The target was a bacterial glyoxalase.

Target sequence: MAITSGLNHLGLAVKDLRQTTKFFTEYLNWEESGFDSSYPRTSVTDGKVRLTLWQTDQQPDLNEFDRRTNVGLHHIAFEVESEQILNETYNLLKDRVRIEFSPELVGSGPRKHMMCYEPGGIRVEFIWQGQ

Starting nanobody, numbered sequentially along the chain: QVQLQESGGGLVQPGGSLRLSCTASESISSLLYMGWYRQISGKERELVARIFSKGGSTDYSDSVKGRFTITRDNTKNTVYLQMNSLKRGDTAVYYCNAVRFSKRRFTDIWGQGTQVTVSS

Backbone model:
């Protein structure tokens, strides 16, 4: 048995705190709490996963998210409970954020997933386990 | 079950204005978004405008940008569509729409529609 009992939270440095918070709260129906204007930073949750979102310094040479050249996050994946939810999430997001790929099988299946970029450019995956 | 009641349709001359209202039977803060679709005769229903509950972001179809404005009043559970500079091509049945995510599913909720006619 592992010593740890789960992920407590994931802290993300984000390019545009307001737009990234809006992505989770408005589009994915997550709840925000704990906004602190001094950093600034906030917290968002879907009831199972908690993210803390931390505004990066606003400077001309800010390093953009890049999974191939920056050591750190490659992507984050959230589970959805059905194929219908996966498809409807895509339909909601496709006109609001950049889509990397639309819902498709993971390999030969039965899992399906999609990938997009949240407004600050971090890669976000949605995955259905196929039941 | 959430019910939607539209009002404010009617006949108007080109260049005129109308204001549509849609009142939900429950708190609109529990919905994902509300908005308006329209069905022009002989065409499929199309999005006109929507407003998200948690942050108030709005979407508009290209054909109405700059002329129509969607707003909400959470205390009255009501969404409004202000339609200015109306054109003959805006003639349609306008449907209030709400989307809920609950019980592990998306649910579309529709009003009965209100006629808007732009004619001289």

All structures and binding outcomes here were computed predictions, and none was measured experimentally.

The first trial made the edit G55->R in the binder's CDR2, and predicted affinity was essentially unchanged. Glycine had only grazed target E26, whereas arginine packed against it, hydrogen-bonded to it through the backbone and formed a salt bridge with target E32. Losses nearby may have offset these gains: binder F52 left target R96, and binder K54 lost its packing on target E26 and its hydrogen bond to N29. The starting design remained the baseline.

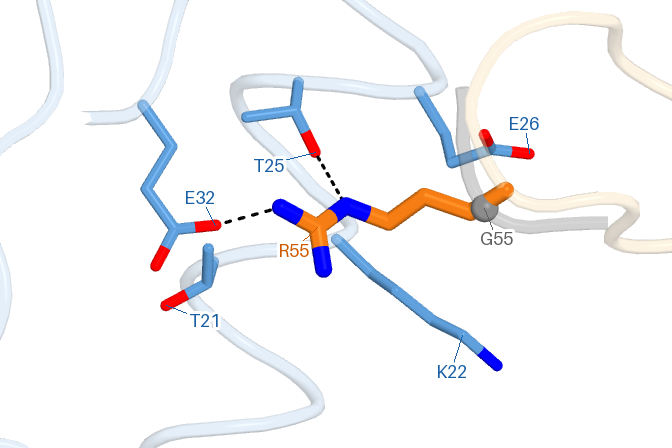
G55->R near target E26 and E32, with the old side chain in gray, the new one in orange and target residues in blue. Only one of the repeated predictions is pictured each time, with dashes for its possible hydrogen bonds; some don't hold up in repeat predictions, and the text doesn't count them.

Trial 2 combined F106->W and D108->N in CDR3 and scored above the baseline. Phenylalanine had rested on target I85 and E88. Tryptophan kept the E88 contact and made a backbone hydrogen bond to Q84 in the same helix. Binder D108 had made no steady contact, while asparagine lightly touched target E88, so removing a negative charge near that glutamate may also have helped. The trial did not separate the two edits, and both were carried forward.

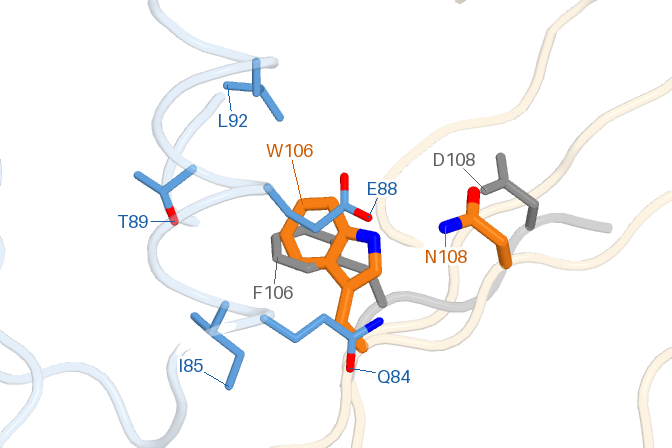
F106->W and D108->N beside target Q84, I85, E88 and L92.

With W106->P in trial 3, predicted affinity decreased sharply. No reliable pose was obtained, and the edit was dropped. Proline lacks both a broad aromatic ring and a backbone NH, so it was probably a poor replacement for a residue that packed on target E88 and used its backbone to bond to Q84.

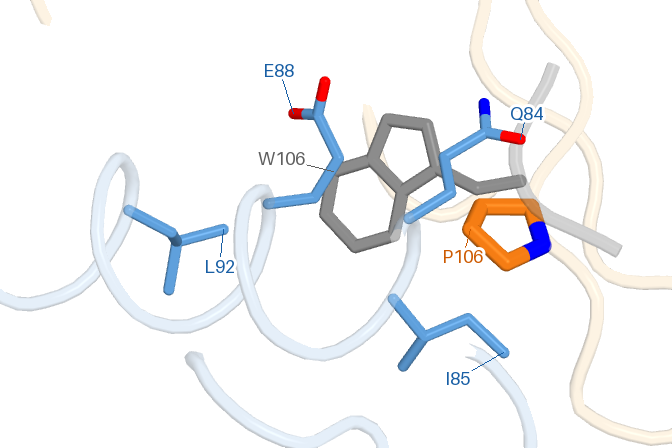
W106->P with target Q84, I85, E88 and L92.

Trial 4, S57->R in CDR2, scored far below the baseline. Serine had hydrogen-bonded to target K22 and E26, with an additional backbone bond to E26. The variant could not be placed with confidence and was discarded. Arginine may have been too long for this close approach to the helix, and its charge could have been repelled by target K22.

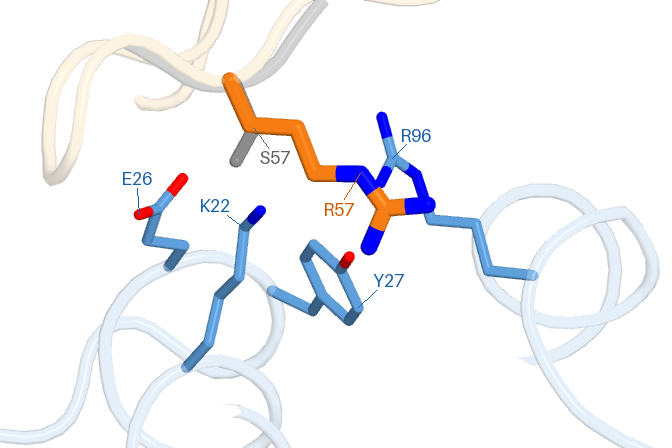
S57->R laid onto the earlier design's pose, near target K22, E26, Y27 and R96.

S57->K, in trial 5, was expected to reduce affinity greatly. It too gave no dependable pose and was not kept. Although either lysine or arginine could in principle pair with target E26, the two results suggested that a long, positive side chain could not replace serine's short-range hydrogen bonds.

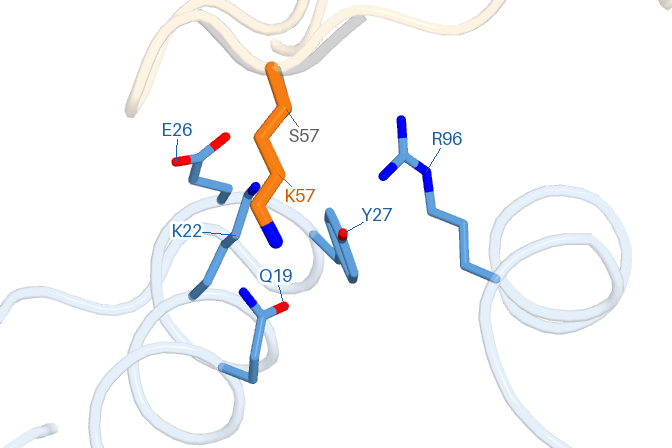
S57->K laid onto the earlier design's pose, near target K22, E26, Y27 and R96.

In trial 6, F101->L in CDR3 increased predicted affinity by a large margin. Phenylalanine had packed on target I85, while leucine only brushed I85 and N29, so the local contacts did not explain the gain. Elsewhere, binder K54 gained packing on target W30, binder K103 packed on target E81, and binder R104 hydrogen-bonded to the E81 backbone, although binder Y33 lost its packing on target L92. The smaller side chain may have let the loops settle more favorably. This variant became the baseline.

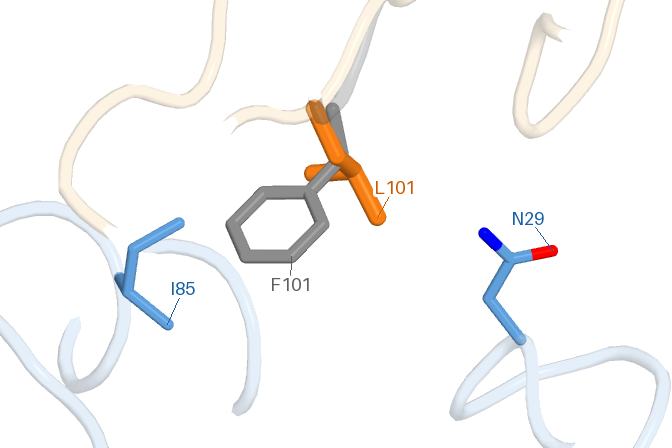
F101->L with target N29 and I85.

Trial 7 made the reversion W106->F, which was inferior by the score. In the baseline, tryptophan now spanned target I85, E88 and L92. Phenylalanine preserved the backbone hydrogen bond to target Q84 and the packing on I85 and E88, but it did not reach L92, and binder K54 lost its packing on target W30. Since binder N108 was unchanged, this comparison isolated a benefit of tryptophan, plausibly its wider coverage of the helix. W106 was retained.

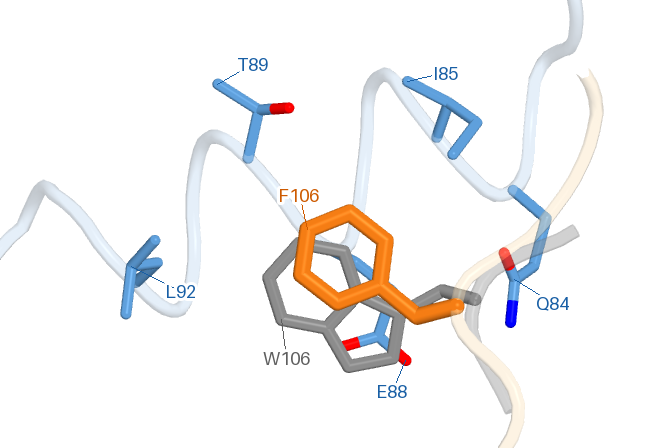
W106->F against target Q84, I85, E88 and L92.

The pairing of G55->T in CDR2 with R104->G in CDR3, in trial 8, scored below the baseline. Threonine packed on target E26, but the same binder F52 and K54 contacts were lost as in the first trial. At position 104, glycine kept the backbone hydrogen bond to target S82 while giving up arginine's packing on E81 and its bond to the E81 backbone. Losing that arginine was a plausible cause, though neither edit was tested alone. Neither was kept.

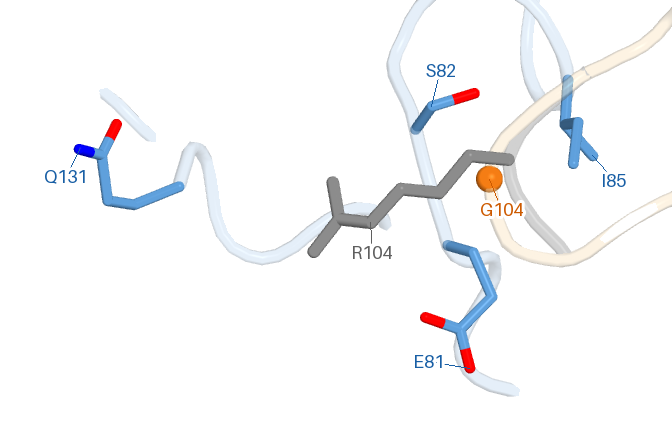
R104->G near target E81, S82 and I85.

Predicted affinity fell steeply in trial 9 with D59->W in CDR2. Aspartate had formed a salt bridge with target R96, and the variant had no trustworthy pose. Tryptophan can stack against arginine, but here a bulky, neutral ring apparently could not stand in for the charge pair. The baseline was unchanged.

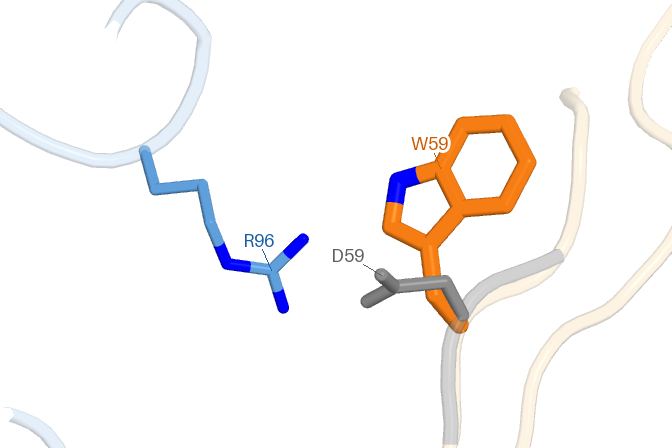
D59->W laid onto the earlier design's pose, next to target R96.

Trial 10 introduced K54->L in CDR2 and was far inferior by the score. Lysine had packed along target T25, E26, N29, W30 and E31, with a hydrogen bond to N29 and a salt bridge to E31. Leucine, shorter and uncharged, made only glancing contact with N29 and W30. The pose shifted, and binder S57 lost its backbone bond to target E26. Lysine's reach and charge therefore appeared to anchor the loop, and it was retained.

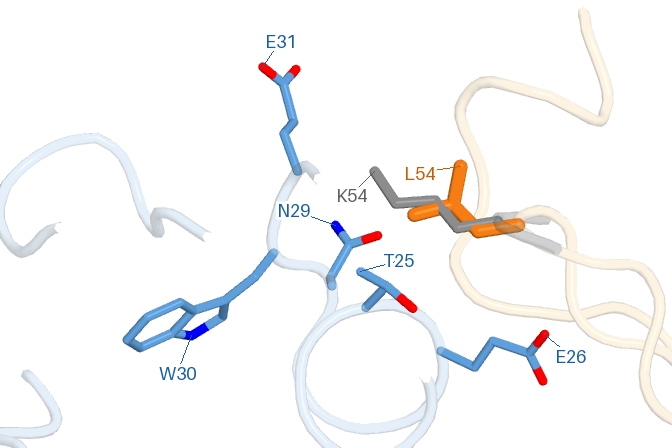
K54->L with target T25, E26, N29, W30 and E31.

Together, D59->G and R104->S were expected to reduce affinity severely in trial 11. They removed the binder's salt bridge to target R96 and the long side chain that lay on target E81, and no confident placement emerged. Each position had already been altered in a lower-scoring variant, so either edit or both could have been responsible. Both were rejected.

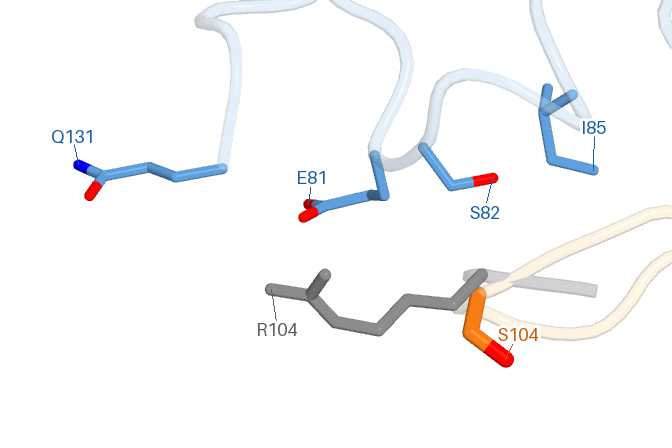
R104->S laid onto the earlier design's pose, near target E81, S82 and I85.

Trial 12 tested R50->L in CDR2, and predicted affinity increased. The binder's arginine had sat close to target R96, placing two positive charges together. Leucine made only marginal contact with R96, and no contacts were gained elsewhere. The benefit most likely came from relieving repulsion at the residue with which binder D59 paired. The edit was carried into the baseline.

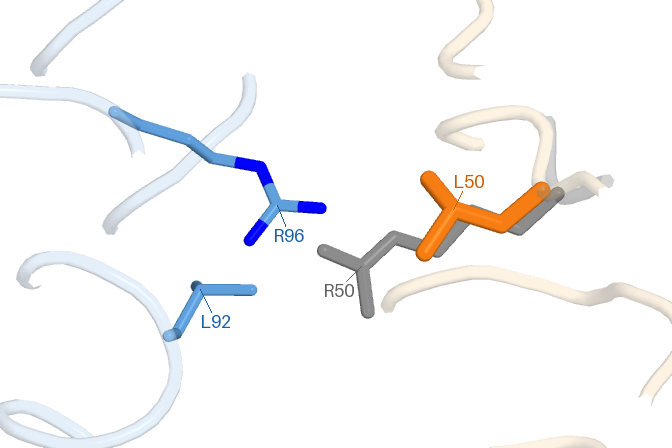
R50->L near target L92 and R96.

In trial 13, L32->Y in CDR1 and S57->G in CDR2 jointly scored below the baseline. Leucine had packed only on target N29, whereas tyrosine also reached Y27 and L92 and hydrogen-bonded to the Y27 backbone. Glycine kept the backbone bond to target E26 but lacked serine's side-chain bond. Binder F52, K54 and W106 also lost their packing on target R96, E26 and L92, respectively. These losses may have outweighed the new contacts, but they could not be assigned to either edit, and the pair was dropped.

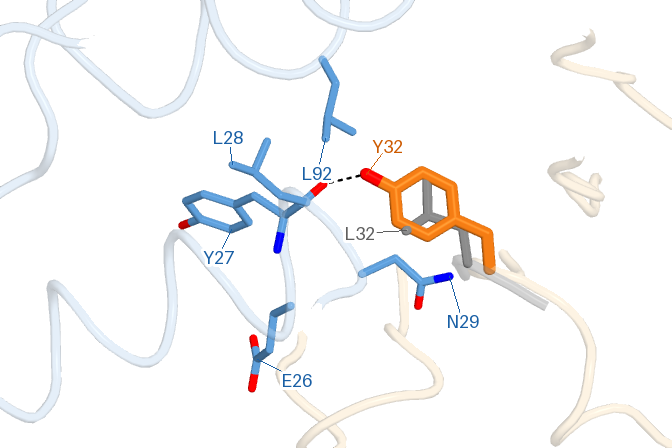
L32->Y with target E26, Y27, N29 and L92.

The single edit L32->K, in trial 14, decreased predicted affinity. Lysine replaced leucine's packing on target N29 with hydrogen bonds to N29 and to the backbone of E26 and Y27. Those bonds may not have repaid the cost of drawing a charged group out of water. As with tyrosine, added polar contacts at this position did not bring a better result, and leucine stayed.

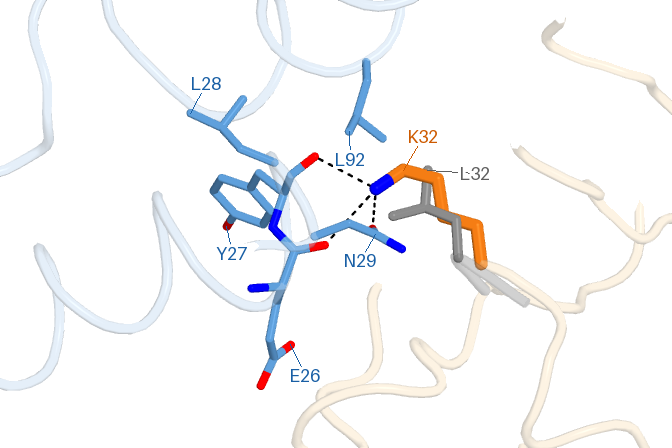
L32->K with target E26, Y27 and N29.

R105->F in CDR3 scored about level with the baseline in trial 15. Both side chains only skimmed target Q84 and I85. Exchanging a charge for an aromatic ring thus had little effect, consistent with a position at the margin of the interface. The edit was not adopted.

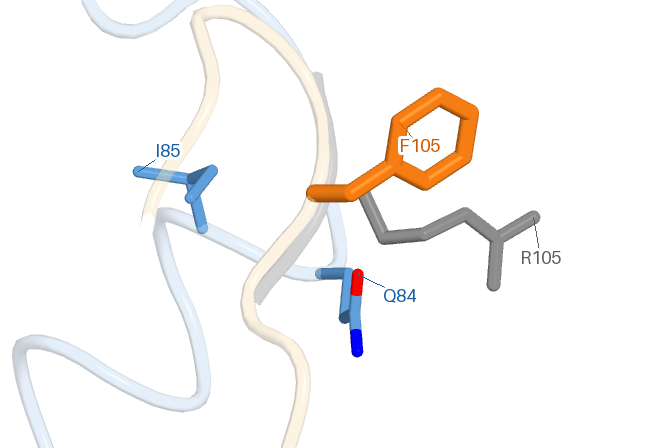
R105->F near target Q84 and I85.

Trial 16 combined Y33->H in CDR1 with G55->A in CDR2 and was inferior by the score. Tyrosine had packed on target L92, which the smaller, more polar histidine scarcely reached. Alanine made a backbone hydrogen bond to target E26, and binder S57 gained packing there, but binder F52 and K54 again lost their packing on target R96 and E26. Those two losses had also accompanied the neutral G55->R, which pointed toward position 33 as a cause without isolating it. Neither edit was kept.

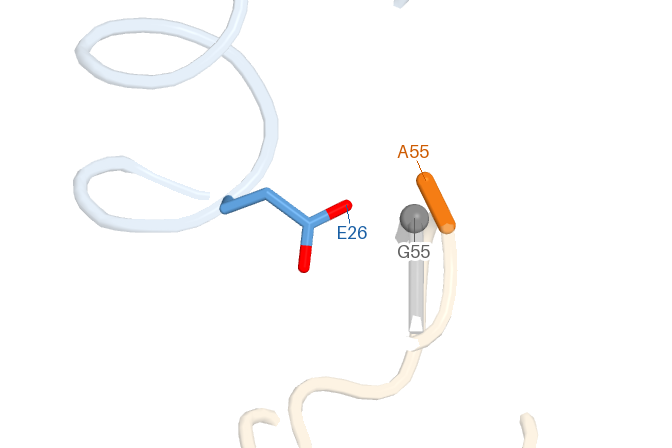
G55->A next to target E26.

The best design overall was that of trial 12, carrying R50->L, F101->L, F106->W and D108->N. It scored far above the starting nanobody, and its interface was predicted with confidence.

Final sequence: QVQLQESGGGLVQPGGSLRLSCTASESISSLLYMGWYRQISGKERELVALIFSKGGSTDYSDSVKGRFTITRDNTKNTVYLQMNSLKRGDTAVYYCNAVRLSKRRWTNIWGQGTQVTVSS

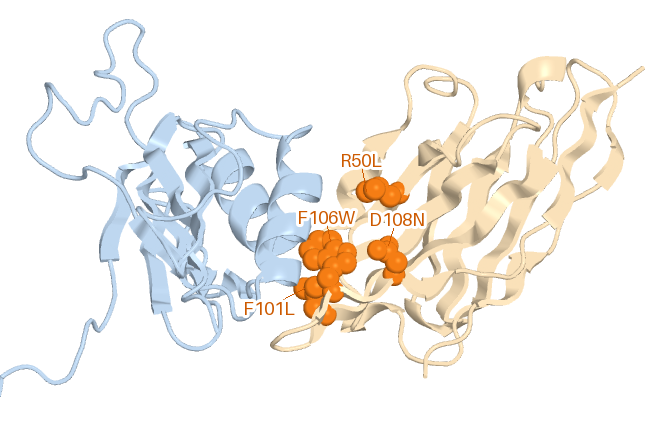
The final complex, with the target in pale blue, the binder in pale orange and side chains that differ from the start as orange spheres.

For this target, the predictions favored an interface carried mainly by CDR2 and CDR3. In CDR2, they favored a long, positive side chain at binder position 54 to reach target E31, a small hydrogen-bonding serine at 57 against target E26, and an acidic residue at 59 paired with target R96. A neutral leucine was preferred to arginine at binder position 50, close to the same R96. Binder F52, which was never varied, packed on target E26, Y27, L92 and R96.

In CDR3, the predictions favored tryptophan at binder position 106 across target I85, E88 and L92, and leucine over phenylalanine at 101. Binder K103 and R104 lay against target E81, although the support for R104 came only from paired edits, as did that for binder N108. In CDR1, leucine at 32 and, less certainly, tyrosine at 33 were preferred for packing on target N29 and L92, respectively. Edits at binder positions 55 and 105 brought no predicted gain. The changes to avoid were long, positive residues at binder position 57, lysine at 32, proline at 106 and removal of the charges at 54 or 59. Extra contacts alone did not reliably increase predicted affinity.